# Fitting an antibody to the ribonuclease P protein

A glutamate sits in a surface loop of the target, a negative charge just past a leucine, a threonine and a glycine. The target is the protein component of ribonuclease P from Actinomycetes, and the binder is an antibody Fv. Every structure and binding outcome here is a computed prediction, with no measurement behind it.

Target sequence: MLSPRNRMRSSADFTETVRGGARGGGGTLMVHLNVGLTGESPLVGFVVSKAVGNSVVRHRVQRQLRHLMRERVNHVPAGARVVVRALPSAAGTPSERLGRDLDTALSVATRKVRR

Starting design: VH: EVQLQESGPGLVKPSETLSLTCTVSGFSLTSYVVSWVRQPPGKGLEWLGVMLSYGSAEYNSVFKSRLTISKDNSKNQVSLKLSSVTAADTAVYYCARAALDISGLAYWGQGTLVTVSS VL: DIVLTQSPDSLAVSLGERATINCRASESVYSYRRNYLHWFQQKPGQPPKLLIYRASSRASGIPDRFSGSGSRTDFTLTISSLQAEDVAVYYCHQEVRAPATFGGGTKVEIK

Structure prediction before any mutation:
Amino acid sequence: MLSPRNRMRSSADFTETVRGGARGGGGTLMVHLNVGLTGESPLVGFVVSKAVGNSVVRHRVQRQLRHLMRERVNHVPAGARVVVRALPSAAGTPSERLGRDLDTALSVATRKVRR
Amino acid sequence: EVQLQESGPGLVKPSETLSLTCTVSGFSLTSYVVSWVRQPPGKGLEWLGVMLSYGSAEYNSVFKSRLTISKDNSKNQVSLKLSSVTAADTAVYYCARAALDISGLAYWGQGTLVTVSS
Amino acid sequence: DIVLTQSPDSLAVSLGERATINCRASESVYSYRRNYLHWFQQKPGQPPKLLIYRASSRASGIPDRFSGSGSRTDFTLTISSLQAEDVAVYYCHQEVRAPATFGGGTKVEIK
């Protein structure tokens, strides 16, 4: 479970990250990653819209993504602000595959900010 | 214990390249950003640039054409090179780092004076 | 570039009295619900010392007579009761956007 101190809660922070961040796709997921000048603790937000499924499906996908990001949060760039968006194909996808897609999406987004 | 220490030649001739090293201890350069700041004698603080944890640098646009910041994580070193120096580049040069999980430059080296003179 | 304008350039204050230093940013330093504006104290021959980070938070070991306030473009450093050891030059600094500029400094002296 992702630590509360690493959870993005403000809609303004989601907006700033989506507008200003680099995008990376991973098949079932889209990632927005924004990094500033400082090395503060990373913040992670999740977007699981109604396009993914009903409330049971969305809750399951969000729980899967929280778990997967708990394992990864210490490996994103210092000071990162990350929004993980589930695409409709995330519904019913095993956590192992979501994890591979998340790694791809994070890698793509990270390379773009390193330019 | 967190430490930063600047080192390099104290005297550099005009038109040559100023080259400094910030040696860090007590932390990993993969986890923290390191900034370079200078201060000409009797004047204010001037931000030069920052080495980001993921290996990119951001520069003050005034110096960007002459300035390179790089790092070697295995040696715990951040380097600064400023080419084509003039007397206006005479200053005390500092490297600095924020504390964990906050912003603001909490840790500073003692500084090293570089004089540009014939 | 974000220009930080400090006022006054110098300030003479009696021991035990309040010193107030202002910093105005040419653009907002607010990002991710924080003001990336910091205050430093510098004494001759020493590196700068962090006093206040993110506008209003005191750094470790800083006496509570130092406080910061303000938001977005207008910021204030207050020393509520000036002590002899507070004679120094004070700088504001922003880290919201490169170049991470400093203010011109404010020299504080005892009247």

Binder residues carry H: for the heavy chain or L: for the light, and target residues have no prefix. Numbering is sequential along each chain. Each variant is made from, and compared with, the incumbent, the best design so far.

## Histidine in place of H:Val33, glycine in place of H:Asp101

H:Val33, in CDR-H1, grazes Leu37, Thr38 and Gly39, while H:Asp101, in CDR-H3, hydrogen-bonds to Ser41. Consider histidine and glycine in their places. Do they raise, lower, or preserve binding?

Result: They lower predicted binding sharply, and the incumbent stays. The variant cannot be placed reliably on the target, so no contacts explain the loss, and neither mutation can be blamed alone.

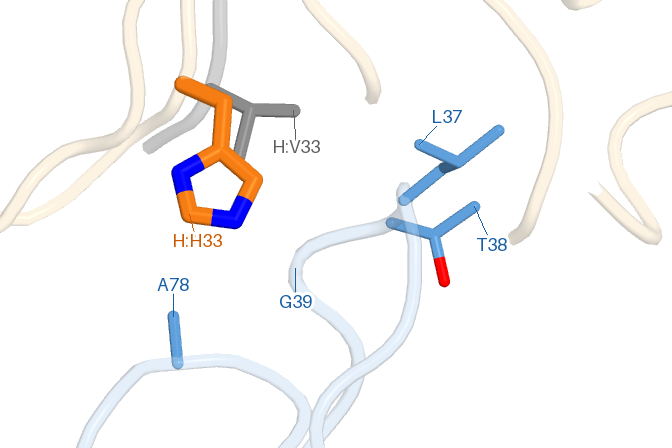
Histidine (orange) in place of H:Val33 (gray), laid onto the earlier pose, with target Leu37, Thr38, Gly39 and Ala78 in blue. Dashes in these pictures mark polar contacts in a single prediction; the discussion ignores those that don't recur across predictions.

## Proline in place of H:Ser31, arginine in place of L:Ser31

H:Ser31, in CDR-H1, brushes Ala78, and L:Ser31, in CDR-L1, hydrogen-bonds to Glu16. Do proline and arginine make this a weaker binder?

Result: Yes, far weaker in the prediction, with no dependable pose. Arginine might seem to suit a glutamate, but it may be too long for a spot where serine already reaches. Proline could also distort its loop.

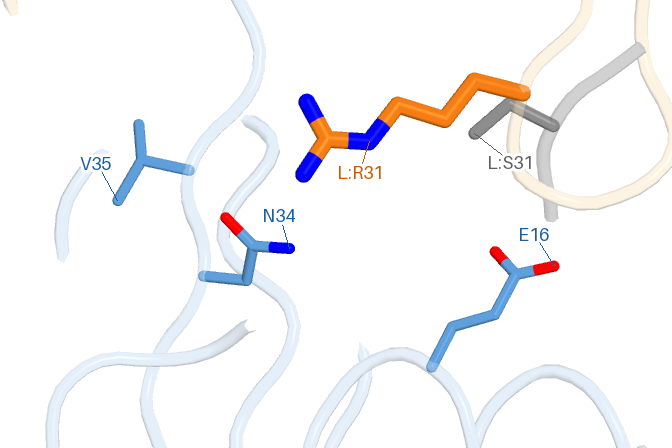
Arginine in place of L:Ser31, with target Glu16, Asn34 and Val35.

## Arginine in place of H:Leu52

H:Leu52, in CDR-H2, makes faint contact with Gly36 and Leu37. After the mutation to arginine, does binding go down?

Result: No, predicted binding stays level, and the incumbent stands. Arginine hydrogen-bonds to the Gly36 backbone and L:Tyr36 gains a bond to Arg81, but L:Ala98 loses its packing against Leu37. These changes may cancel.

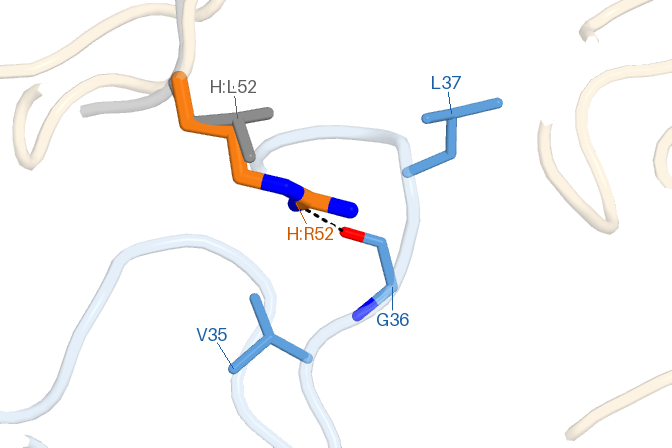
Arginine in place of H:Leu52, with target Val35, Gly36 and Leu37.

## Aspartate in place of H:Ser56

H:Ser56, in CDR-H2, hydrogen-bonds to the backbone of Arg114. With aspartate here, is binding tightened or loosened?

Result: Seemingly neither, as modelled, so serine stays. Aspartate rests against Arg114 without the backbone bond. The opposite charges form no salt bridge, which may be why nothing is gained.

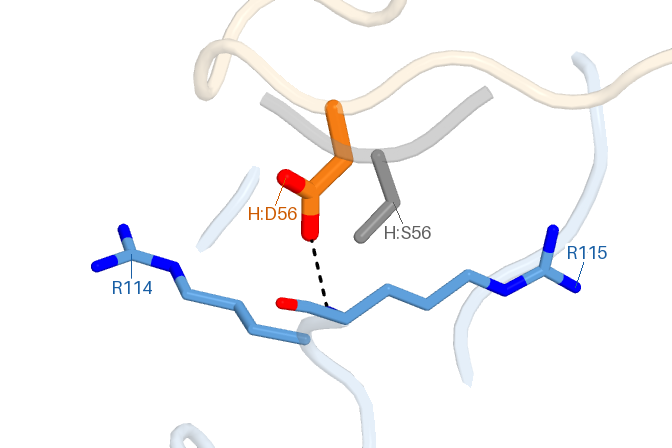
Aspartate in place of H:Ser56, with target Arg114 and Arg115.

## Arginine in place of H:Leu52, phenylalanine in place of H:Tyr54, glycine in place of H:Asp101

H:Tyr54, in CDR-H2, nestles among Val35, Pro77, Val113 and Arg114. H:Leu52 skims Gly36 and Leu37, and H:Asp101 bonds to Ser41. Is this triple variant a weaker or stronger partner?

Result: Stronger, the prediction suggests, and it becomes the incumbent. Phenylalanine keeps tyrosine's contacts on this largely nonpolar patch, arginine bonds to the Gly36 backbone, and glycine bonds to Ser41 backbone to backbone. H:Ser103 gains packing and a hydrogen bond with Glu40. L:Tyr32 reaches Leu43 but loses its backbone bond to Glu16, and L:Arg33 loses its salt bridge to Asp13.

Flexible glycine may let CDR-H3 settle closer, but the credit belongs to the set.

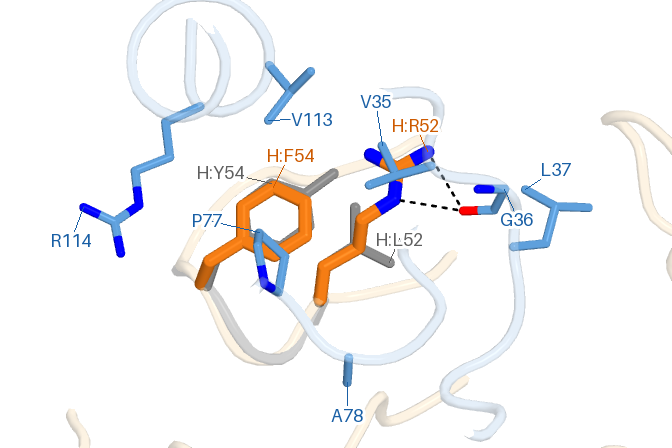
Phenylalanine in place of H:Tyr54 and arginine in place of H:Leu52, with target Val35, Gly36, Pro77, Val113 and Arg114.

## Glutamine in place of L:Tyr36

L:Tyr36, in CDR-L1, lies against Glu40 and hydrogen-bonds to it and to Arg81. Consider glutamine here. Does it raise, lower, or preserve binding?

Result: It lowers predicted binding greatly, leaving the pose uncertain. Glutamine can form hydrogen bonds, but it probably lacks the reach and flat surface that let tyrosine serve both partners.

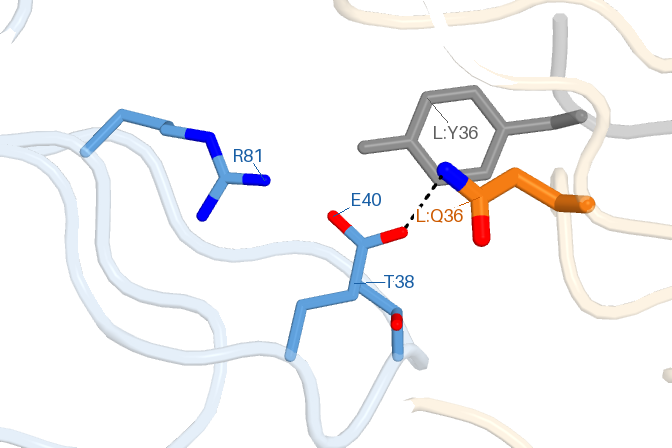
Glutamine in place of L:Tyr36, with target Thr38, Glu40 and Arg81.

## Asparagine in place of H:Gly101, leucine in place of L:Tyr32

H:Gly101 bonds to the Ser41 backbone. L:Tyr32, in CDR-L1, sits against Asp13, Glu16, Leu43 and Arg81 and hydrogen-bonds to Thr17 and Asn34. Do asparagine and leucine make this a weaker binder?

Result: Yes, much weaker as computed, with no trustworthy pose. Leucine cannot make tyrosine's side-chain hydrogen bonds, a plausible cause, though asparagine may contribute.

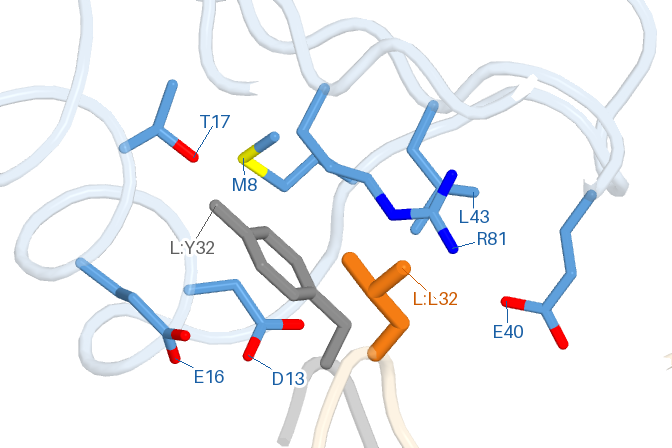
Leucine in place of L:Tyr32, laid onto the earlier pose, with target Asp13, Glu16, Thr17, Leu43 and Arg81.

## Aspartate in place of H:Gly101 and L:Tyr32, threonine in place of L:Ser31

H:Gly101 holds Ser41, L:Ser31 bonds to Glu16, and L:Tyr32 lies beside Asp13 and Glu16. After these mutations, does binding go down?

Result: Yes, predicted binding falls steeply, and no reliable pose emerges. The starting design accommodates H:Asp101, so suspicion falls more on the light chain, where L:Asp32 would replace a ring with a negative charge beside acidic neighbours.

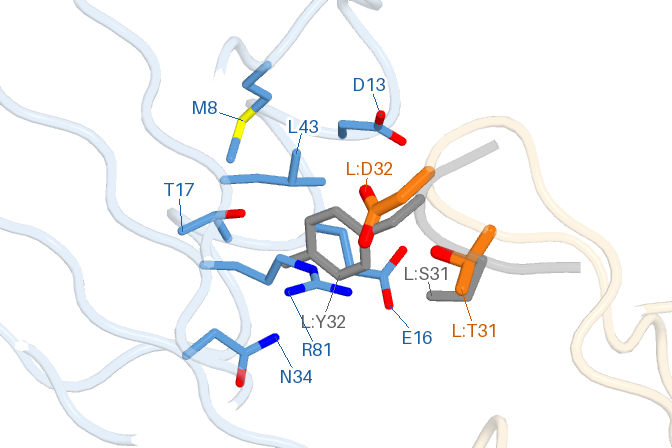
Aspartate in place of L:Tyr32 and threonine in place of L:Ser31, laid onto the earlier pose, with target Asp13, Glu16, Thr17 and Asn34.

## Glutamine in place of H:Ile102, leucine in place of L:Val96

H:Ile102, in CDR-H3, grazes Gly39 and Glu40, while L:Val96, in CDR-L3, has no lasting target contact. With glutamine and leucine, is binding tightened or loosened?

Result: Tightened, by the look of the model, and both mutations join the incumbent. Glutamine lightly meets Thr38, Gly39 and Glu40, and leucine just reaches Leu37. L:Arg33 no longer holds its charge close to Arg9, which may ease repulsion, but these small changes do not clearly explain the gain.

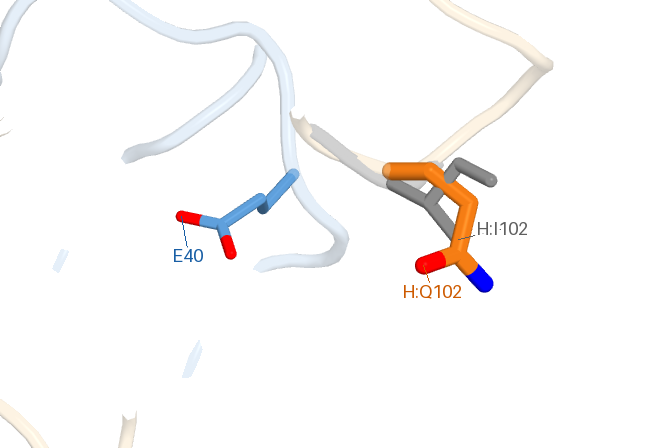
Glutamine in place of H:Ile102, with target Glu40.

## Phenylalanine in place of H:Arg52, L:Tyr32 and L:Glu95

H:Arg52 bonds to the Gly36 backbone, L:Tyr32 bonds to Thr17 and Asn34, and L:Glu95, in CDR-L3, leans on Thr38. Is the phenylalanine variant a weaker or stronger partner?

Result: Far weaker, it appears from the prediction, and its placement is uncertain. Phenylalanine's side chain cannot supply those hydrogen bonds, which may matter, although the mutations cannot be judged separately.

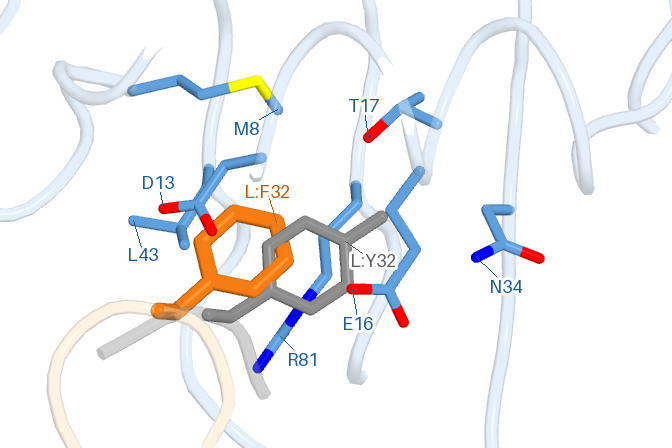
Phenylalanine in place of L:Tyr32, laid onto the earlier pose, with target Thr17, Asn34, Leu43 and Arg81.

## Proline in place of H:Ala57, serine in place of H:Gly101, asparagine in place of L:Leu96

H:Ala57, in CDR-H2, has no consistent target contact, H:Gly101 bonds to Ser41, and L:Leu96 brushes Leu37. Consider these mutations together. Do they raise, lower, or preserve binding?

Result: They lower predicted binding severely. Serine still bonds to Ser41, but proline and asparagine find no steady partner. Framework H:Trp47 and CDR-H2's H:Glu58 lose their packing against Leu37, and H:Arg52 loses its bond to Gly36. Losses clustered around CDR-H2 suggest, without proving, that proline disturbs it.

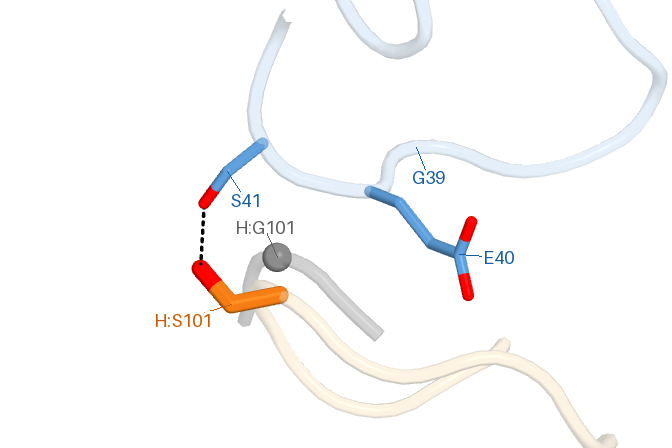
Serine in place of H:Gly101, with target Gly39, Glu40 and Ser41.

## Histidine in place of H:Val33

In the incumbent, H:Val33 rests against Thr38. Does histidine here make this a weaker binder?

Result: No, a stronger one in the prediction, and it becomes the incumbent. Histidine covers both Thr38 and Gly39, although L:Arg54 loses its salt bridge to Glu40. The ring probably uses room left by Gly39's lack of a side chain. Histidine and H:Gly101 fare badly together in the first variant, so their value seems to depend on the other mutations now present.

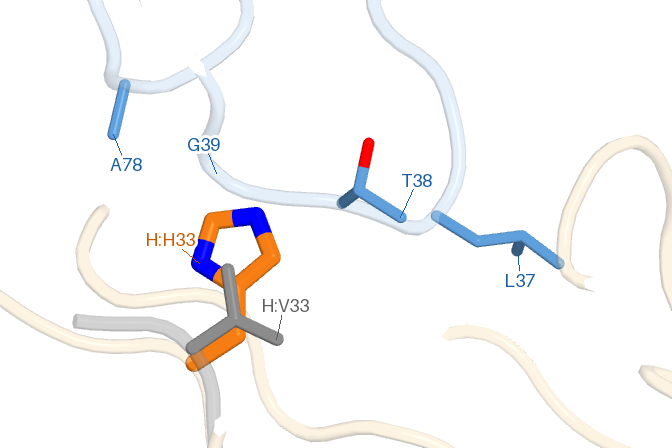
Histidine in place of H:Val33, with target Leu37, Thr38, Gly39 and Ala78.

## Asparagine in place of L:Arg33, valine in place of L:Leu96

L:Arg33, in CDR-L1, lies against Arg9, and L:Leu96 skims Leu37. After these mutations, does binding go down?

Result: No, predicted binding stays level, and the incumbent is kept. Asparagine grazes Asp13 and valine has no regular contact, while L:Tyr32 gains a bond to the Thr17 backbone and L:Arg54 regains its salt bridge. Neither replaced residue seems essential, though these gains could mask a cost.

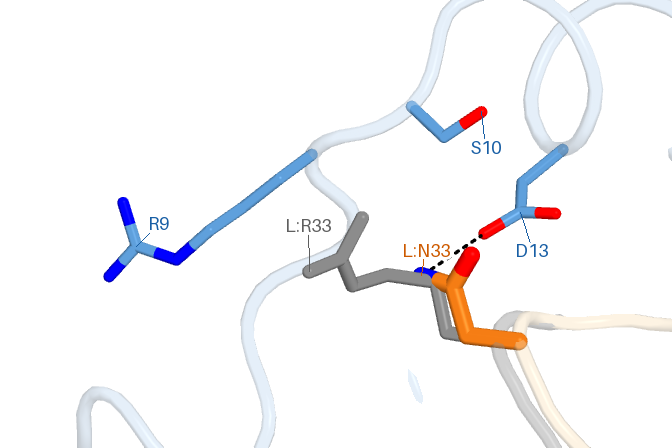
Asparagine in place of L:Arg33, with target Arg9, Ser10 and Asp13.

## Aspartate in place of H:Ser53, threonine in place of H:Glu58, phenylalanine in place of L:Leu96

In CDR-H2, H:Ser53 brushes Ala78 and H:Glu58 presses against Leu37, which L:Leu96 also grazes. With these mutations, is binding tightened or loosened?

Result: Loosened, by the look of the model, so the incumbent stays. Aspartate rests on Ala78 and bonds to its backbone, threonine and phenylalanine keep their predecessors' contacts with Leu37, and L:Arg54 pairs with Glu40. These contacts do not explain the loss, though stripping water from aspartate could be a hidden cost.

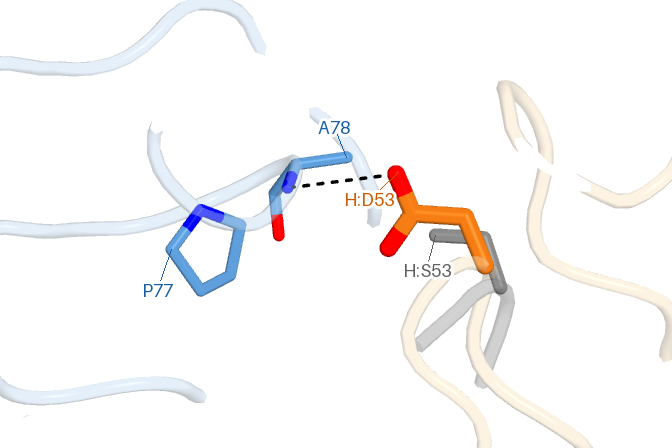
Aspartate in place of H:Ser53, with target Pro77 and Ala78.

## What this target wants

The best design carries H:His33, H:Arg52, H:Phe54, H:Gly101, H:Gln102 and L:Leu96. It is predicted to bind far better than the start, with a confidently modelled interface.

Final design: VH: EVQLQESGPGLVKPSETLSLTCTVSGFSLTSYHVSWVRQPPGKGLEWLGVMRSFGSAEYNSVFKSRLTISKDNSKNQVSLKLSSVTAADTAVYYCARAALGQSGLAYWGQGTLVTVSS VL: DIVLTQSPDSLAVSLGERATINCRASESVYSYRRNYLHWFQQKPGQPPKLLIYRASSRASGIPDRFSGSGSRTDFTLTISSLQAEDVAVYYCHQELRAPATFGGGTKVEIK

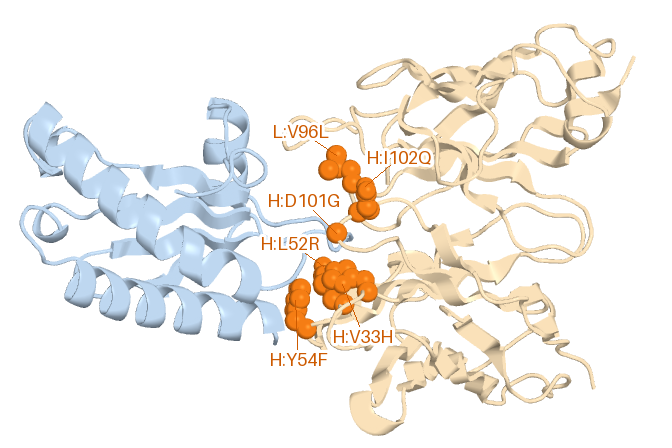
The whole final complex, target pale blue and binder pale orange, with side chains that differ from the start as orange spheres.

On the light chain, the predictions favor tyrosines that both pack and hydrogen-bond: L:Tyr36 at Glu40 and Arg81, and L:Tyr32 at Thr17 and Asn34, with small, polar L:Ser31 facing Glu16. The evidence is cleanest for L:Tyr36, the only one of these mutated alone.

Along the target loop from Gly36 to Ser41, they favor a ring at H:His33 and packing around Leu37 from H:Trp47, H:Glu58 and L:Ala98. They also favor, as a set, the long hydrogen-bond donor H:Arg52, flexible H:Gly101, and aromatic H:Phe54 on the nearby nonpolar patch.

They disfavor replacing either of those tyrosines. Less certainly, since these mutations come with others, they disfavor bulk at L:Ser31, negative charge beside Asp13 and Glu16, and proline at H:Ser31 or H:Ala57. An added hydrogen bond does not guarantee better predicted binding, and a mutation from a losing variant can help once its surroundings change.